# Nanobody variants against a biotin carboxyl carrier protein

The target was the acetyl-CoA carboxylase biotin carboxyl carrier protein subunit from Eubacteriales.

Target sequence: MAIPVNSPMVGRLISINVQVGDQVKENDPVAALEAMKMEVKIYSPASGAVKEIKAAPGEVVSPDTVILTLE

Starting nanobody, numbered sequentially along the chain: ELQLVESGGGLVQAGGSLTVSCAASGFTFSTFMMGWSRQAPGKERELVAYITNYGYTEYEDTVKGRFTISRDNAKNTLYLQMNSLKPEDTAMYYCARLASRGYARAYWGQGTQVTVSG

Folding the sequences together gives this model.
Amino acid sequence: MAIPVNSPMVGRLISINVQVGDQVKENDPVAALEAMKMEVKIYSPASGAVKEIKAAPGEVVSPDTVILTLE
Amino acid sequence: ELQLVESGGGLVQAGGSLTVSCAASGFTFSTFMMGWSRQAPGKERELVAYITNYGYTEYEDTVKGRFTISRDNAKNTLYLQMNSLKPEDTAMYYCARLASRGYARAYWGQGTQVTVSG
Repeated sequence: MAIPVNSPMVGRLISINVQVGDQVKENDPVAALEAMKMEVKIYSPASGAVKEIKAAPGEVVSPDTVILTLE
Repeated sequence: ELQLVESGGGLVQAGGSLTVSCAASGFTFSTFMMGWSRQAPGKERELVAYITNYGYTEYEDTVKGRFTISRDNAKNTLYLQMNSLKPEDTAMYYCARLASRGYARAYWGQGTQVTVSG
């Protein structure tokens, strides 16, 4: 079952700091976006392996945007 | 119903200190990333600081070292301690619920005015 990692708010994705296959823990920072003139880290909601990266740096993202999934 | 109610704003002299607070209700406070934003007249709203549900904090560069964000999950309250205040810190300060695990929209309170004279 895939667990989505969504953006916390509207912003521009700066970086994705993990690769498919990486093992992450709950609350690890996995990506970053710029919102309202501040860098905001995107934290993993669960432990798991990165299954798929679904967004790219430079894209505008929102709370409806899945950035990556975990398995 | 979701509510974010800011308080503690006021008039303070440059170099002074002030703490603003946000009372939260209508959601499970302890699971959300929370933050403070501010908006000066004629300017865009900007994010000042955020704090995760695990207590990790980040600050906008111009307030780093002067402002401290904190939370009390037992009281459903978010705080911003502001030290070494400058006239450019004058703004309406807004409490924000930013994110939780899964989907959540950002919500903003009505704000509390902080005015720094001098």

All structures and binding changes described here were computed by a predictive model, not measured.

## Step 1: Tyr56Asp and Ala104Glu

In the binder, CDR2 Tyr56 grazed target Asn27 and Tyr43, while CDR3 Ala104 grazed target Pro8 and Pro63. Mutating them to aspartate and glutamate was predicted to be beneficial, and both mutations were kept.

Asp56 hydrogen-bonded to target Asn27, whereas Glu104 only brushed Pro63. Binder Leu98 and Tyr103 also settled against target Met9 and Asn6, respectively. The new bond and closer CDR3 fit may both have helped.

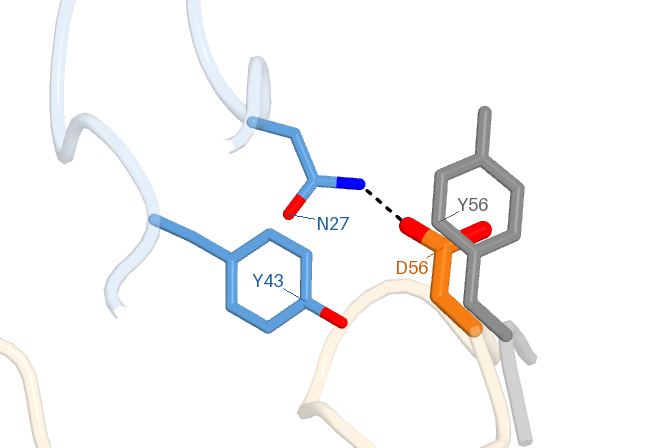
Tyr56Asp near target Asn27 and Tyr43, with the old side chain gray, the new one orange and target residues blue. Throughout, dashed lines are the polar contacts of just the one model drawn; a bond that most other predictions lack is treated as absent in the text.

## Step 2: Tyr103Phe and Arg105Asn

Binder Tyr103 rested against target Pro4 and Asn6, and binder Arg105 formed a salt bridge with target Asp64. The double mutant outperformed the best design so far in silico and replaced it.

The salt bridge disappeared, but Phe103 made a backbone hydrogen bond with target Pro63, which Asn105 skimmed. Binder Ala99 gained a backbone bond to target Pro8 and contact with Pro63. Better backbone pairing plausibly outweighed the lost charge pair.

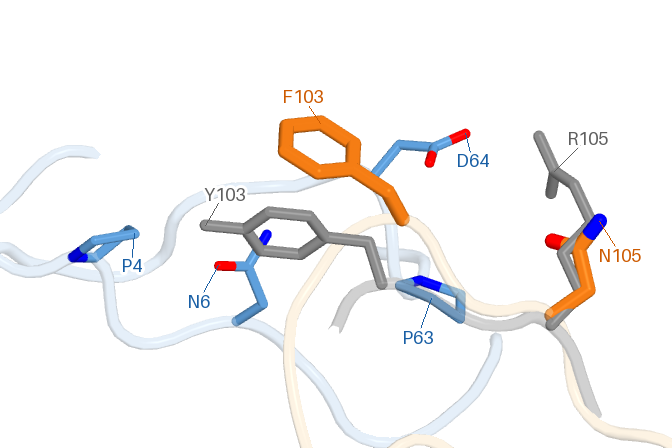
Tyr103Phe and Arg105Asn with target Pro4, Asn6, Pro63 and Asp64.

## Step 3: Leu98Asn

CDR3 Leu98 lay against target Met9. Asparagine here was computed to be strongly unfavorable, so leucine stayed. The binder could not be placed reliably, but a polar amide would probably be a poor partner for the greasy methionine.

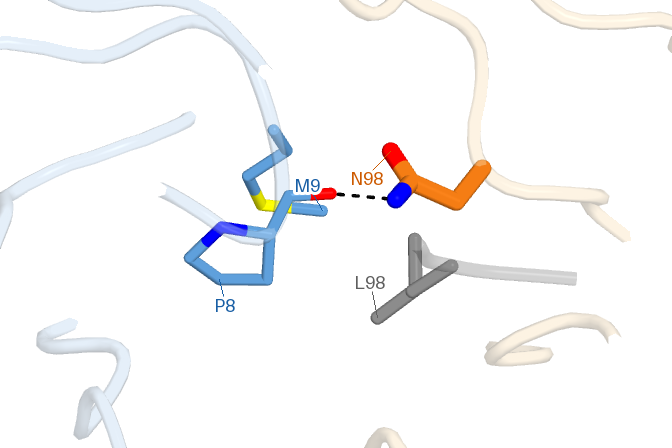
Leu98Asn beside target Pro8 and Met9.

## Step 4: Gly102Thr and Phe103His

In CDR3, Gly102 lightly touched target Asn6 and Pro63, and binder Phe103 bonded to the Pro63 backbone. This pair came out far behind in the prediction and was dropped.

Thr102 had no stable contact, and His103 only grazed target Asp64. Binder Ala99 lost its backbone bond to target Pro8 and its Pro63 contact, although binder Leu47 gained packing with target Met36. Either mutation could have unseated the loop.

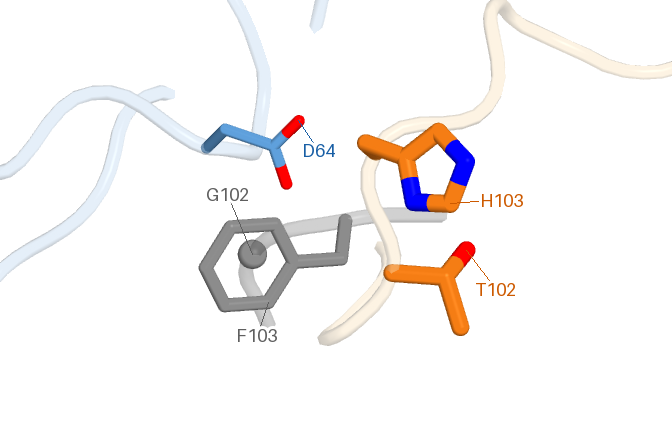
Gly102Thr and Phe103His near target Asp64, with the old binder overlaid on the new pose.

## Step 5: Gly102Leu

Binder Gly102, at the edge of target Asn6 and Pro63, was next mutated alone. The leucine variant underperformed in silico and was not kept. It pressed against Asn6, but binder Leu98 lost target Met9, suggesting that the local gain cost the loop its fit elsewhere.

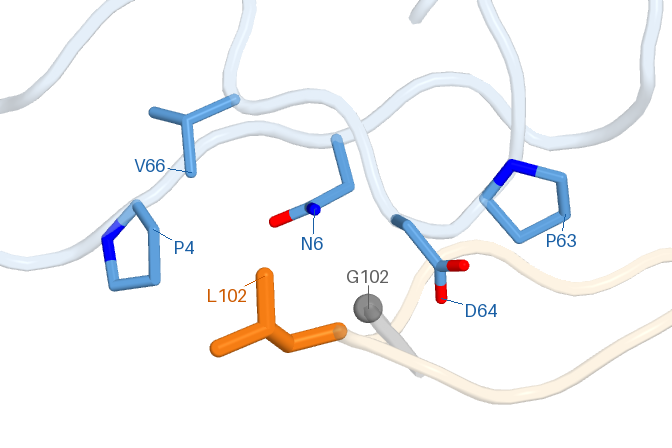
Gly102Leu among target Pro4, Asn6, Pro63, Asp64 and Val66.

## Step 6: Ala106Glu

CDR3 Ala106 had no consistent contact with the target. Glutamate was computed to be favorable and joined the best design so far.

Glu106 lay along target Met9 and hydrogen-bonded to the backbone of target Val10. Its length probably let it span a gap that alanine could not, offering both methylene groups for packing and a carboxylate acceptor.

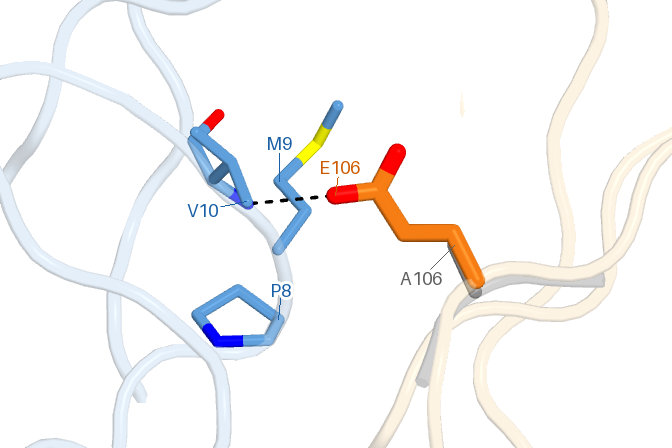
Ala106Glu with target Pro8, Met9 and Val10.

## Step 7: Tyr59Leu

CDR2 Tyr59 made only glancing contact with target Met38. The mutation was predicted to be neutral, and tyrosine was retained. Leucine touched Met38 just as lightly, consistent with a peripheral position.

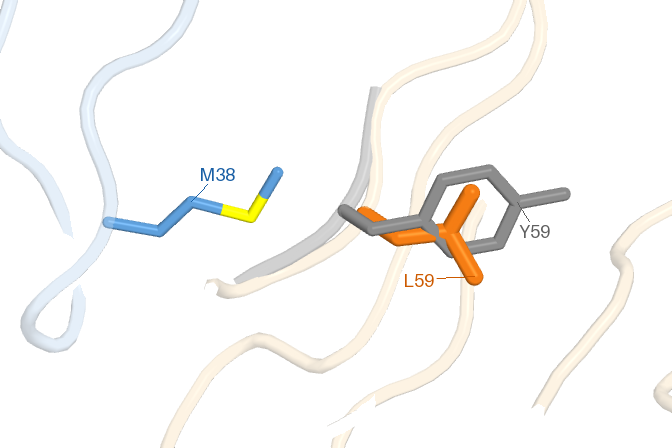
Tyr59Leu beside target Met38.

## Step 8: Glu58Tyr and Phe103Arg

CDR2 Glu58 formed a salt bridge with target Lys41, while CDR3 Phe103 leaned on target Asn6 and bonded to the Pro63 backbone. Together the mutations were predicted to be highly deleterious and were discarded.

No dependable binding geometry emerged. Removing the lysine's charge partner was one plausible cause, but it could not be separated from adding arginine to CDR3.

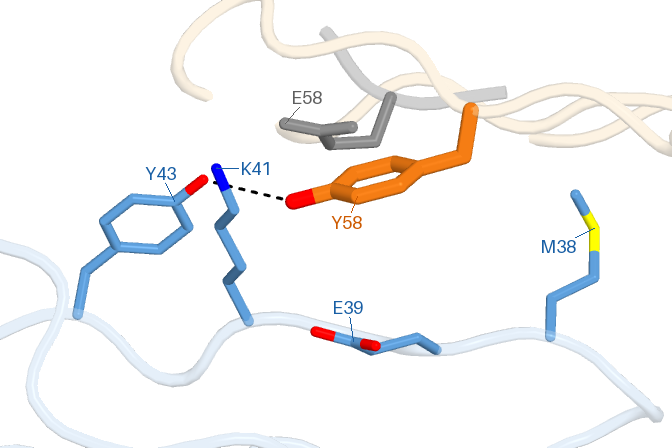
Glu58Tyr with target Met38, Glu39, Lys41 and Tyr43.

## Step 9: Thr52Val and Gly102Arg

CDR2 Thr52 sat against target Tyr43, and binder Gly102 skimmed target Asn6 and Pro63. The prediction put this variant far behind, and it was set aside.

Both new residues kept those contacts. Elsewhere, binder Met33 and Tyr50 lost their packing with target Pro8 and Tyr43, respectively, and binder Tyr54 lost its hydrogen bond to target Glu26. The interface seemed to loosen broadly, through either mutation or both.

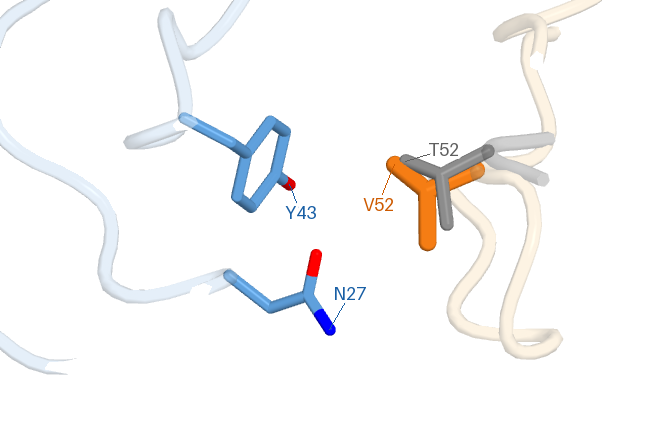
Thr52Val near target Asn27 and Tyr43.

## Step 10: Ala99Asn

CDR3 Ala99 nestled against target Pro8 and Pro63 and shared a backbone hydrogen bond with Pro8. Asparagine came out ahead in the prediction and was carried forward.

Asn99 preserved those contacts and added a hydrogen bond to the backbone of target Ser7. Framework Leu47 gained contact with target Met9 and Ala35, while binder Phe103 lost its backbone bond to Pro63. The amide likely gave the loop an additional anchor.

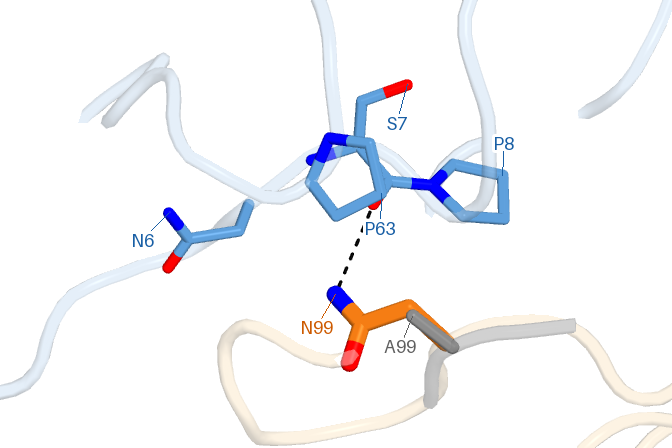
Ala99Asn with target Asn6, Ser7, Pro8 and Pro63.

## Step 11: Leu98Val

Binder Leu98, still against target Met9, was shortened to valine. This underperformed by a wide margin in silico and was rejected. The model found no trustworthy arrangement of the complex. Since valine is also nonpolar, leucine's reach or shape probably mattered alongside its hydrophobicity.

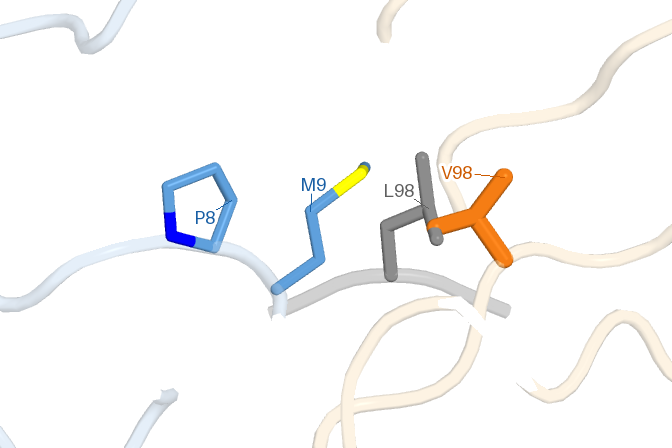
Leu98Val beside target Pro8 and Met9.

## Step 12: Asn99Asp

Binder Asn99 bonded to the backbones of target Ser7 and Pro8 and contacted Pro63. Aspartate was computed to be very unfavorable, so asparagine remained.

Asp99 merely brushed Pro8. Binder Met33, Arg45 and Leu47 lost packing with target Pro8, Met36 and Met9, respectively, although binder Glu58 gained some with target Lys41. Aspartate resembles asparagine in shape but is charged and lacks a side-chain hydrogen donor, which may explain the difference.

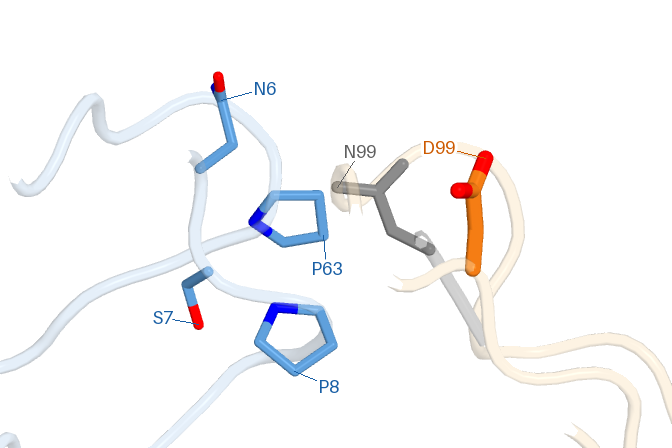
Asn99Asp with target Asn6, Ser7, Pro8 and Pro63.

## Step 13: Gly102Ser

Binder Gly102 still grazed target Asn6 and Pro63. Serine was predicted to be strongly deleterious and was not adopted.

Ser102 skimmed only Pro63. Binder Asn99 lost its bond to target Ser7, and binder Met33 and Leu47 lost target Pro8 and Ala35, respectively. With small and large replacements both trailing, the loop may have needed a backbone conformation that glycine adopts most easily.

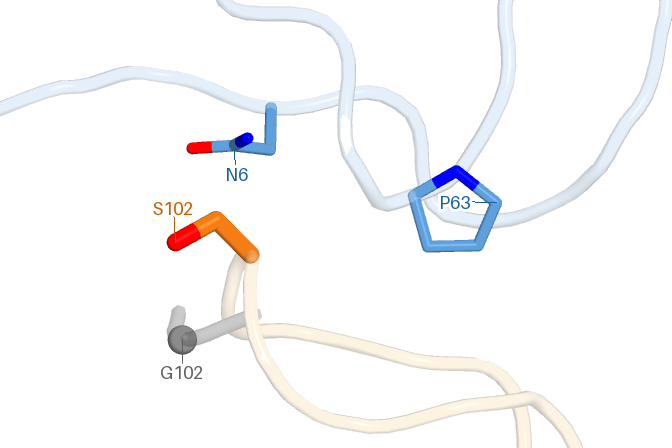
Gly102Ser near target Asn6 and Pro63, with the old binder overlaid on the new pose.

## Step 14: Asn99Gln and Phe103Arg

Binder Asn99 engaged target Ser7, Pro8 and Pro63, while binder Phe103 now rested on target Asn6 and Asp64. The pair came out behind in the prediction and was dropped.

Gln99 retained the hydrogen bonds but lost Pro63, and Arg103 kept only Asn6. Binder Met33 shifted from target Pro8 to Tyr43. The longer amide seemed able to bond similarly with a looser fit, though the arginine could also have caused the decline.

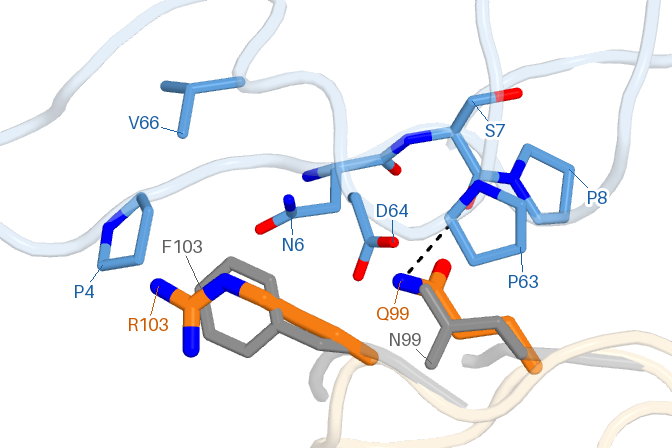
Asn99Gln and Phe103Arg with target residues including Asn6, Ser7, Pro8, Pro63 and Asp64.

## Step 15: Glu104Asp

CDR3 Glu104 had only a faint contact with target Pro63. Shortening it was computed to be highly unfavorable, and glutamate stayed.

Asp104 made no lasting contact. Binder Asn99 and Glu106 lost their bonds to target Ser7 and Val10, respectively, and binder Leu47 lost target Ala35. The direct contacts at position 104 did not explain so large an effect, which might reflect altered loop shape.

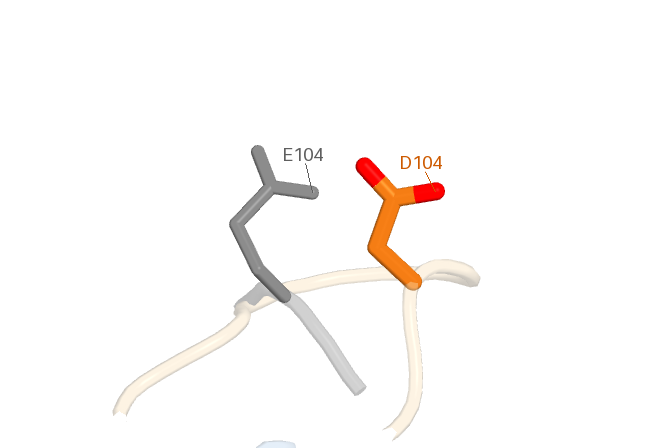
Glu104Asp, with the old binder overlaid on the new pose and no target residue near enough to draw.

## Step 16: Thr52Glu

Binder Thr52 lay against target Tyr43. In silico, the glutamate variant greatly underperformed the best design so far and was discarded. Its placement was too uncertain to assign contacts, but a long, charged side chain may have fitted poorly beside the aromatic ring.

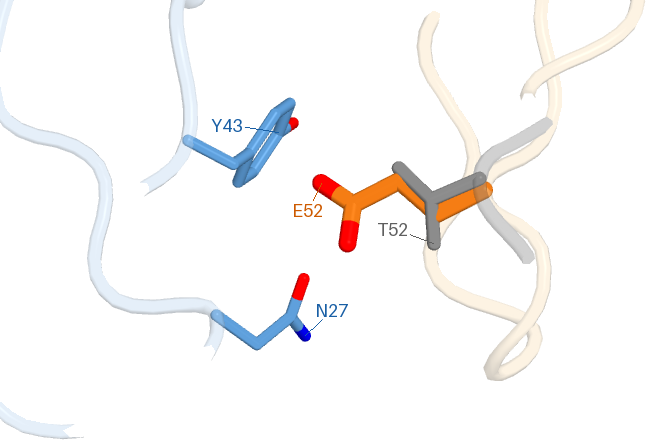
Thr52Glu near target Asn27 and Tyr43, with the variant overlaid on the earlier pose.

## Step 17: Met33Ile and Asp56Ser

CDR1 Met33 contacted target Pro8, and CDR2 Asp56 hydrogen-bonded to target Asn27. This combination came out far behind in the prediction and was not kept. No reliable complex was obtained, so poorer packing by the branched isoleucine and a lost bond from the shorter serine both remained possible causes.

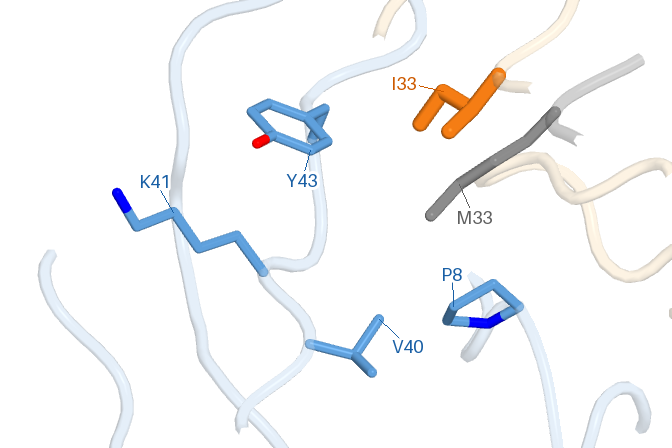
Met33Ile with target Pro8, Val40, Lys41 and Tyr43.

## The final design

The best design overall came from step 10 and carried Tyr56Asp, Ala99Asn, Tyr103Phe, Ala104Glu, Arg105Asn and Ala106Glu. It far outperformed the start in silico, with a confidently modelled interface.

Final sequence: ELQLVESGGGLVQAGGSLTVSCAASGFTFSTFMMGWSRQAPGKERELVAYITNYGDTEYEDTVKGRFTISRDNAKNTLYLQMNSLKPEDTAMYYCARLNSRGFENEYWGQGTQVTVSG

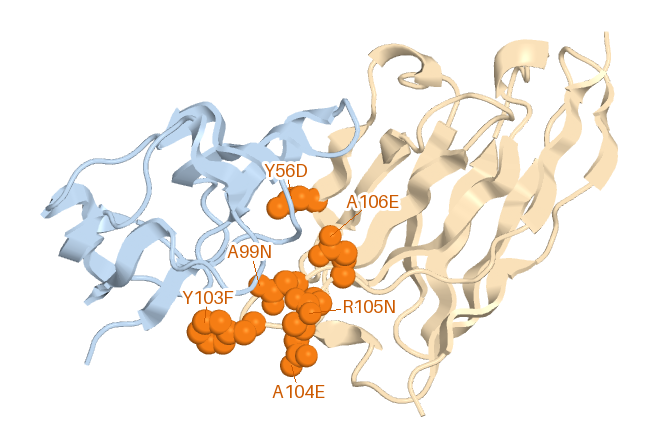
The final complex, with the target pale blue, the binder pale orange and side chains that differ from the start as orange spheres.

## What the predictions favored

In CDR3, the predictions favored leucine at 98 against target Met9, and polar side chains able to reach the target's backbone: asparagine at 99 for Ser7 and glutamate at 106 for Val10. Binder Gly102 and Glu104 were preferred despite scant contact, probably for loop shape.

In CDR2, aromatic Tyr50 covered target Met38, Val40 and Tyr43, with the binder's compact Thr52 also against Tyr43. Binder Tyr54, Asp56 and Glu58 supplied polar partners for target Glu26, Asn27 and Lys41, respectively. Elsewhere, binder Met33 met target Pro8, binder Arg101 paired with target Glu26, and framework Arg45, Leu47 and Trp108 gathered around target Met36. Of these binder positions, only 52 was mutated alone.

The predictions argued against a shorter or polar residue at binder position 98, an acidic one at 52 or 99, a shorter acid at 104, and replacing the glycine at 102.